# Shaping a nanobody against a Panacea domain surface

The surface covered by the binder joins one face of a helix to neighbouring strands and loops, and it mixes positively charged side chains with hydrophobic patches. It belongs to the target, an antitoxin SocA-like Panacea domain-containing protein. All structures and binding effects described here are computed, and only experiment could confirm them.

Target sequence: MIPYQKEKIENAICFFAYEHMKKTRQPLYQTFLYKYLAFLDFEILKETGRPSLGLSYKAMEHGPVPMEIYGKLHEWKSPCFAYTEGQENKKTIQPKGKPNLDYFSQKEIKQMHRLIEIYAKNYIPARLISDASHQDIIAWRKTWNKCHNGMIDYSAEFNDNLLKKKEEELTYPEESYLIYRALGT

Starting nanobody sequence: DVQLVESGGGLVQPGGSLRLSCAYSGSFDSILFMDWYRQAPGKERELVAGIDLLSSSDADSTNYADSVKGRFTISRDSAKNTVYLQMNSLKPEDTAVYYCNANLVIRDVGYQYWGQGTQVTVSS

Residues are numbered sequentially along each chain, without an antibody numbering scheme. At the outset, the binder's CDR1 sets Leu32 against target Pro95, Phe33 against target Met21, Lys22 and Arg25, and Asp35 in a salt bridge with Arg25. In CDR2, Asp52 hydrogen-bonds to target Tyr18, while Leu54 rests on target Gly97 and Lys98. In CDR3, Asp108 pairs with target Lys96.

Every swap is made in the binder, and each variant is compared with the baseline, the best design up to that point.

## 1. Positions 35 and 54

Asp35 to Ala with Leu54 to Phe, set against the baseline, gives a large predicted advantage to the baseline. No reliable pose emerges. Alanine cannot keep the salt bridge to target Arg25, and phenylalanine may fit poorly over target Gly97 and Lys98; either could be responsible.

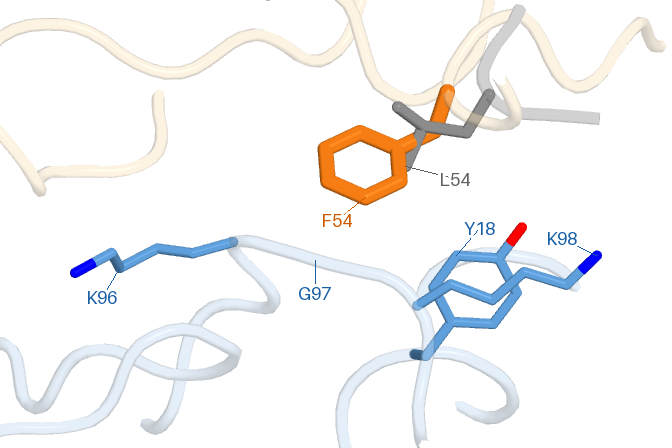
Leu54 to Phe near target Tyr18, Lys96, Gly97 and Lys98, with the old side chain gray, the new one orange and target residues blue. Each close-up shows one of several predicted models, with close polar atoms joined by dashes; a bond that most other predictions lack is treated as absent in the text.

## 2. Positions 33 and 103

Introducing Phe33 to Gln and Asn103 to Glu brings a steep decline in predicted binding. The binder's placement becomes uncertain. Glutamine removes the ring that lay across target Met21, Lys22 and Arg25, while glutamate puts a charge near hydrophobic Met21, and both plausibly hurt.

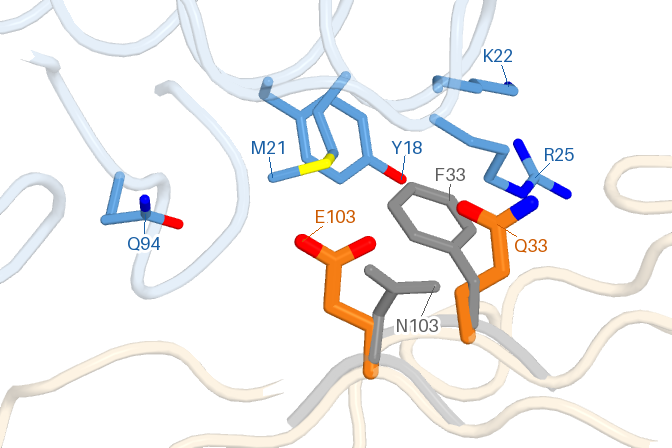
Phe33 to Gln and Asn103 to Glu, overlaid on the earlier pose, with target Met21, Lys22 and Arg25.

## 3. Positions 32 and 110

Once Leu32 becomes Ile and Gly110 becomes Pro, the binder is predicted to grip more tightly than the baseline. Glycine only grazed target Gln94, whereas proline nestles against Ala82, Thr84 and Gln94 and may stiffen CDR3. Residue 32 moves from target Pro95 to Lys96, and binder Gln112 loses its hydrogen bond to the target's Arg25 backbone. Both swaps enter the baseline.

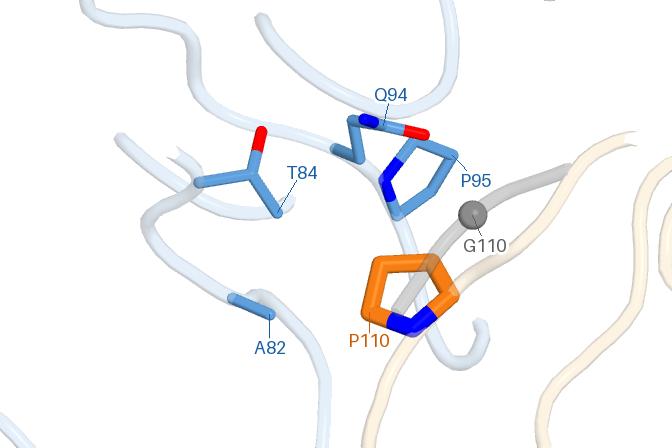
Gly110 to Pro beside target Ala82, Thr84, Gln94 and Pro95.

## 4. Positions 32 and 55

Grafting Ile32 to Thr and Ser55 to Ala onto the baseline greatly loosens its predicted grip. Threonine meets target Pro95 instead of Lys96, and alanine loses serine's faint contact with target Tyr18 and Lys98. The pose shifts: binder Asp52 trades target Lys22 for Lys98, and binder Val105 and Asp108 no longer pack against Lys96. A smaller, more polar residue 32 may support this arrangement less well.

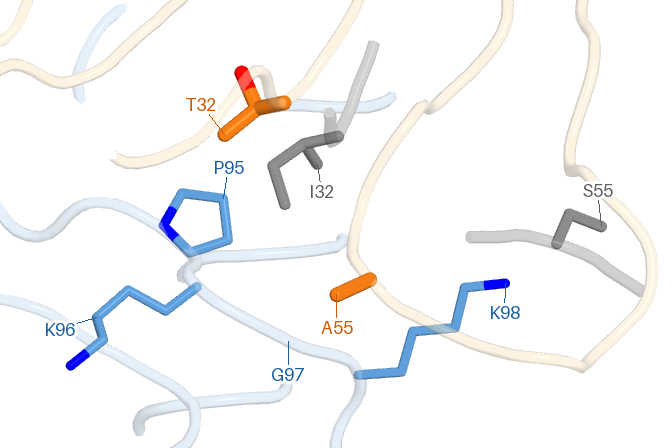
Ile32 to Thr and Ser55 to Ala with target Pro95, Lys96, Gly97 and Lys98.

## 5. Positions 30 and 110

Ser30 to Ala with Pro110 to Gly leaves the predicted advantage with the baseline. Alanine gives up a light touch on target Lys96. Glycine's backbone hydrogen-bonds to target Thr84, but proline's packing is gone, and binder Ile32 and Asp108 stop packing against Lys96. This is consistent with a useful proline, although the serine swap could contribute.

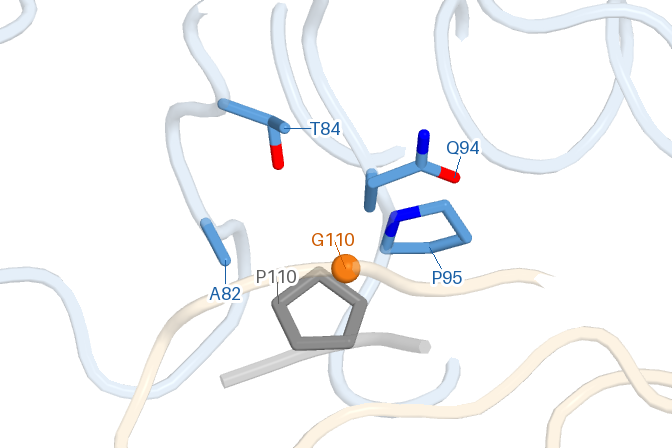
Pro110 to Gly near target Ala82, Thr84, Gln94 and Pro95.

## 6. Positions 32 and 105

Introduce Ile32 to Gln and Val105 to Trp, and predicted binding falls sharply. Both formerly lay against target Lys96. Glutamine now hydrogen-bonds to the target's Pro95 backbone, and tryptophan spreads over Ala82, Gln94 and Lys96. However, the binder shifts, breaking its Asp52 salt bridge to target Lys22 and its Leu54 packing on target Lys98. The new contacts apparently cost more than they return.

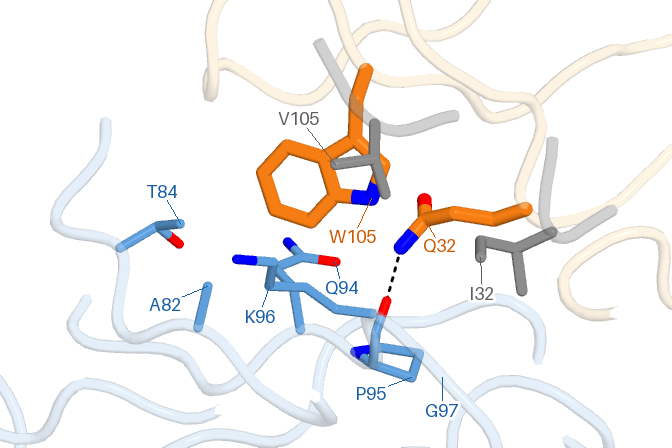
Val105 to Trp and Ile32 to Gln among target Ala82, Gln94, Pro95 and Lys96.

## 7. Positions 52 and 108

Once Asp52 becomes Ile and Asp108 becomes Ser, the binder is expected to hold far more loosely than the baseline. Isoleucine touches target Lys22 but loses the salt bridge to it and the hydrogen bond to Tyr18. Serine exchanges the target Lys96 salt bridge for a backbone hydrogen bond with Glu85. The pose moves, probably because this basic surface has lost acidic partners.

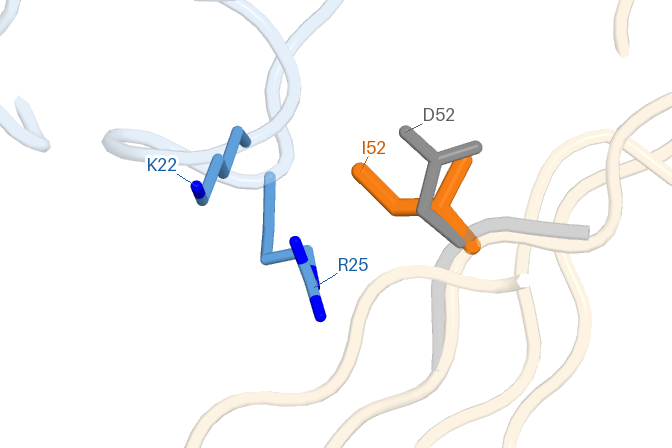
Asp52 to Ile near target Lys22 and Arg25, with the old binder overlaid on the new pose.

## 8. Positions 54 and 103

Grafting Leu54 to Ile and Asn103 to Met onto the baseline severely weakens its modelled grip. Leucine lay against target Tyr18, Gly97 and Lys98, its backbone bonded to Lys98, while asparagine merely brushed target Met21. Isoleucine's branch near the backbone might disturb that fit, but without a dependable pose the cause remains open.

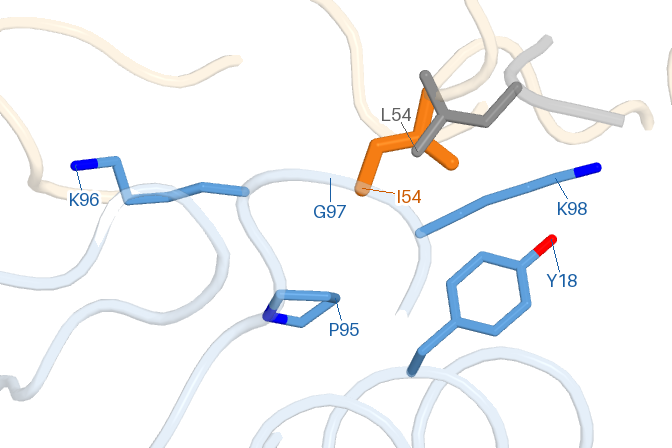
Leu54 to Ile beside target Tyr18, Gly97 and Lys98.

## 9. Positions 33 and 52

Phe33 to Tyr with Asp52 to Tyr hands the baseline a wide predicted advantage. The complex has no trustworthy pose. Position 33 gains a hydroxyl where it meets the target helix, and position 52 loses the carboxylate that engaged target Tyr18 and Lys22. Crowding and lost charge pairing are both possible explanations.

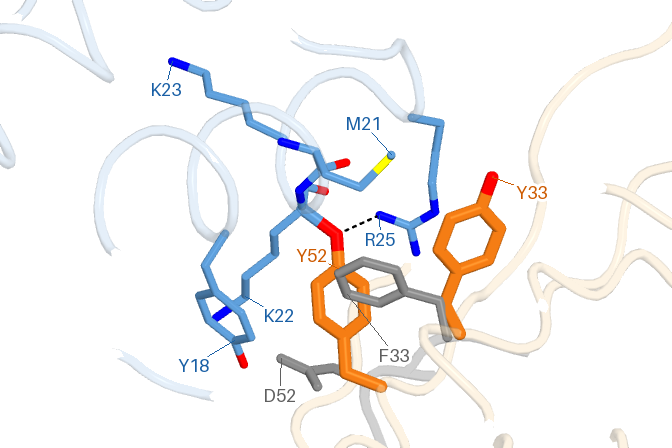
Asp52 to Tyr and Phe33 to Tyr near target Tyr18, Met21, Lys22 and Arg25.

## 10. Positions 55 and 58

Introducing Ser55 to Asp and Asp58 to Pro improves predicted binding. Serine scarcely reached target Tyr18 and Lys98, whereas aspartate forms a salt bridge with target Lys22. Residue 58 has no lasting target contact in either form. The new charge pair is the likelier cause, though proline could help shape CDR2. Both swaps are carried forward.

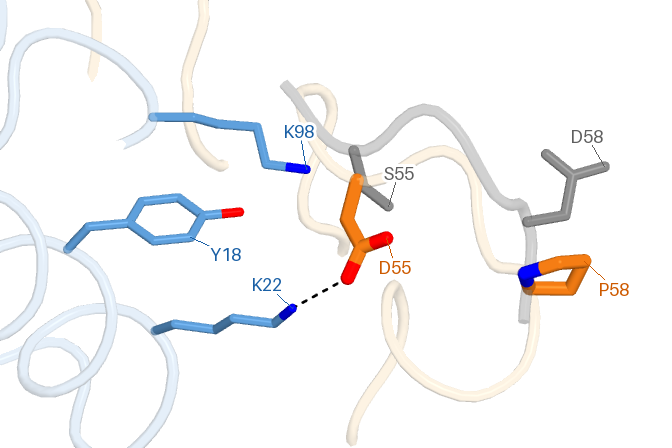
Ser55 to Asp and Asp58 to Pro with target Tyr18, Lys22 and Lys98.

## 11. Positions 33 and 54

Once Phe33 becomes Asp and Leu54 becomes Thr, the predicted grip is much looser than the baseline's. No pose can be assigned with confidence. Hydrophobic cover is withdrawn from the target helix and from target Gly97 and Lys98, and an added negative charge apparently cannot compensate, even near Lys22 and Arg25.

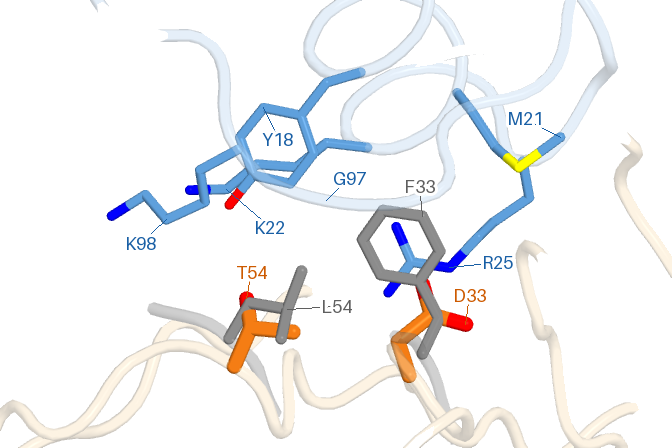
Phe33 to Asp and Leu54 to Thr, overlaid on the earlier pose, with target Tyr18, Lys22, Arg25, Gly97 and Lys98.

## 12. Positions 33 and 55

Grafting Phe33 to Leu and Asp55 to Trp onto the baseline greatly reduces its computed hold. Phenylalanine spanned target Tyr18, Met21, Lys22 and Arg25, but leucine reaches only Arg25. Tryptophan hydrogen-bonds to target Tyr18 and lies against Tyr18, Lys98 and Pro99, while forfeiting the Lys22 salt bridge. Its new contacts seem a poor exchange for these losses.

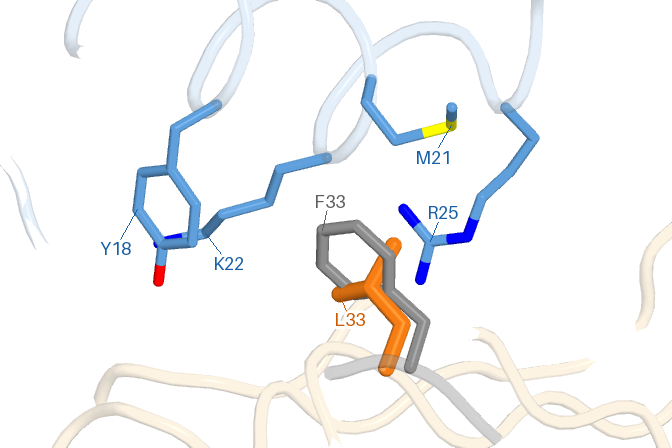
Phe33 to Leu facing target Tyr18, Met21, Lys22 and Arg25.

## 13. Positions 33 and 35

Phe33 to Val with Asp35 to Ala puts the baseline far ahead in predicted binding. The variant finds no convincing pose. Both original residues touched target Arg25, so shortening them presumably strips that arginine of packing and its salt bridge together.

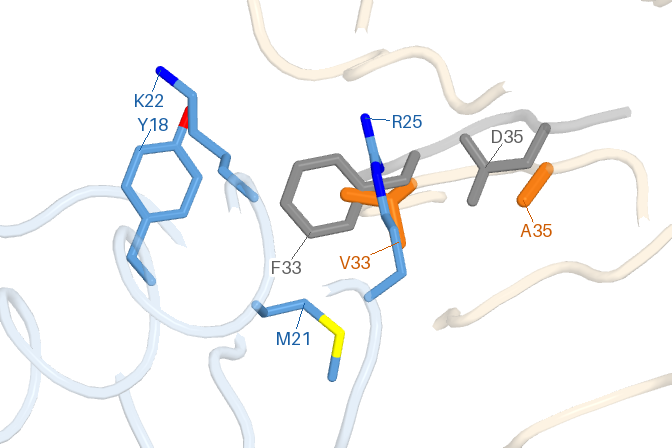
Phe33 to Val and Asp35 to Ala with target Tyr18, Met21, Lys22 and Arg25.

## 14. Positions 28 and 110

Introduce Phe28 to Val and Pro110 to Gly, and the result is a large drop in predicted binding. Proline sat against target Ala82, Gln94 and Lys96, while glycine only skims Thr84 and Gln94. The binder shifts, and its Asp52 lets go of target Lys22. Residue 28 makes no persistent target contact either way, so any effect there is probably indirect.

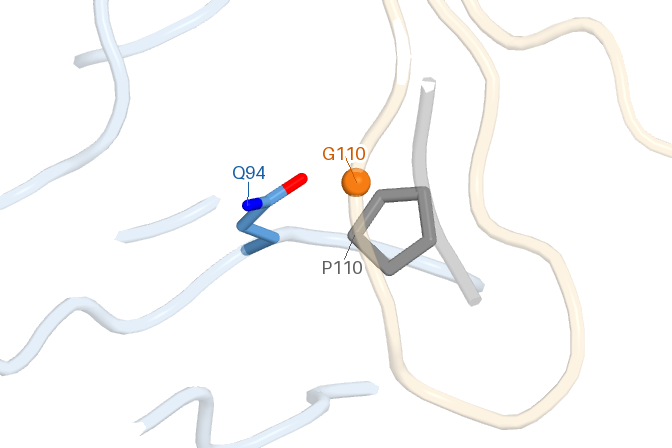
Pro110 to Gly beside target Gln94, with the old binder overlaid on the new pose.

## 15. Positions 33 and 54

Once Phe33 becomes Trp and Leu54 becomes Tyr, the binder is predicted to grip far less tightly than the baseline. Tyrosine still covers target Gly97 and Lys98, and tryptophan reaches target Pro95 but leaves Arg25. Binder Asp35 stops packing against Arg25, and binder Asp55 loses its salt bridge to target Lys22. The larger rings may displace their acidic neighbours.

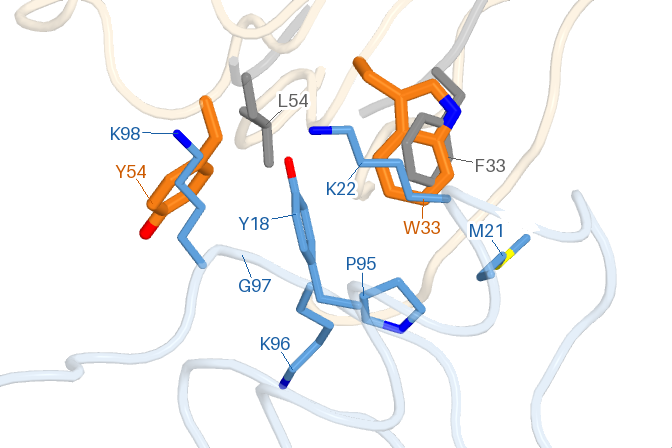
Phe33 to Trp and Leu54 to Tyr among target Tyr18, Met21, Lys22, Pro95, Gly97 and Lys98.

## 16. Positions 30 and 50

Grafting Ser30 to Arg and Gly50 to Val onto the baseline markedly loosens its predicted grip. Both positions previously made only glancing contact. Arginine now hydrogen-bonds to the target's Lys96 backbone, and valine presses against target Arg25. These gains do not explain the decline, though charge repulsion or strain around the valine might.

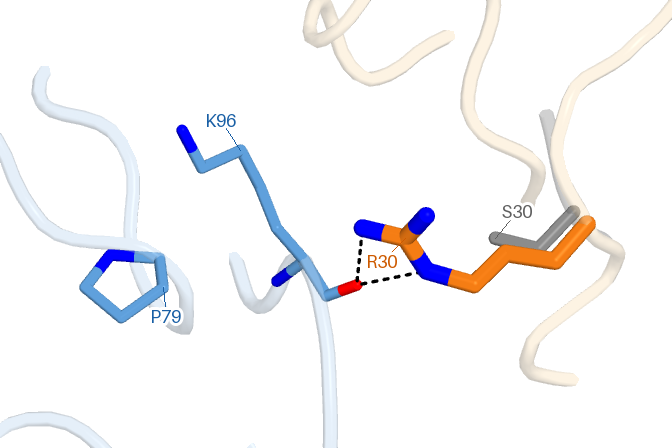
Ser30 to Arg near target Pro79 and Lys96.

## 17. Positions 32 and 103

Ile32 to Leu with Asn103 to Phe gives the variant the predicted advantage over the baseline. Leucine keeps isoleucine's contacts with target Pro95 and Lys96. Asparagine hardly met target Met21, whereas phenylalanine lies against Met21, Gln94 and Pro95. The ring probably helps by bridging helix and strand, although it is not tested alone. Both swaps are kept.

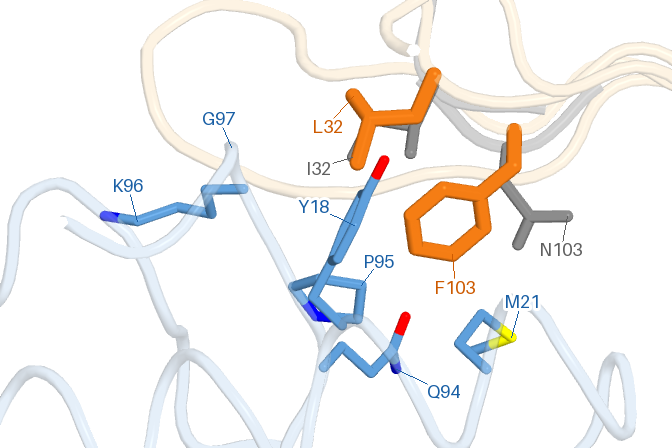
Ile32 to Leu and Asn103 to Phe with target Met21, Gln94, Pro95 and Lys96.

## What this target wants from a binder

Variant 17 is the best design overall, with a confidently modelled interface and far better predicted binding than the starting nanobody. Its net swaps are Ser55 to Asp, Asp58 to Pro, Asn103 to Phe and Gly110 to Pro.

Final sequence: DVQLVESGGGLVQPGGSLRLSCAYSGSFDSILFMDWYRQAPGKERELVAGIDLLDSSPADSTNYADSVKGRFTISRDSAKNTVYLQMNSLKPEDTAVYYCNAFLVIRDVPYQYWGQGTQVTVSS

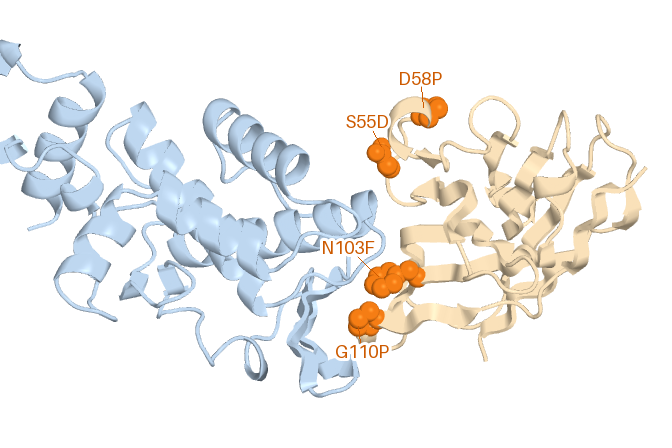
The final complex, with the target pale blue, the binder pale orange and side chains that differ from the start as orange spheres.

The predictions favor closely fitted hydrophobic side chains accompanied by acids, although paired swaps leave individual contributions uncertain. Binder Phe33 covers the target's Tyr18, Met21, Lys22 and Arg25, and Phe103 links target Met21 to Gln94 and Pro95. Leucine or isoleucine at binder position 32, Leu54 and Val105 line the target stretch from Pro95 to Lys98, while binder Pro110 rests on target Ala82 and Gln94. Binder aspartates answer the target's positive charges: Asp35 at Arg25, Asp52 and Asp55 at Lys22, and Asp108 at Lys96.

The predictions argue against replacing Phe33 or Leu54, even with close relatives, removing those aspartates, making position 32 polar or returning position 110 to glycine. They also discourage adding bulk merely to gain contacts, especially where it disturbs the existing salt bridges.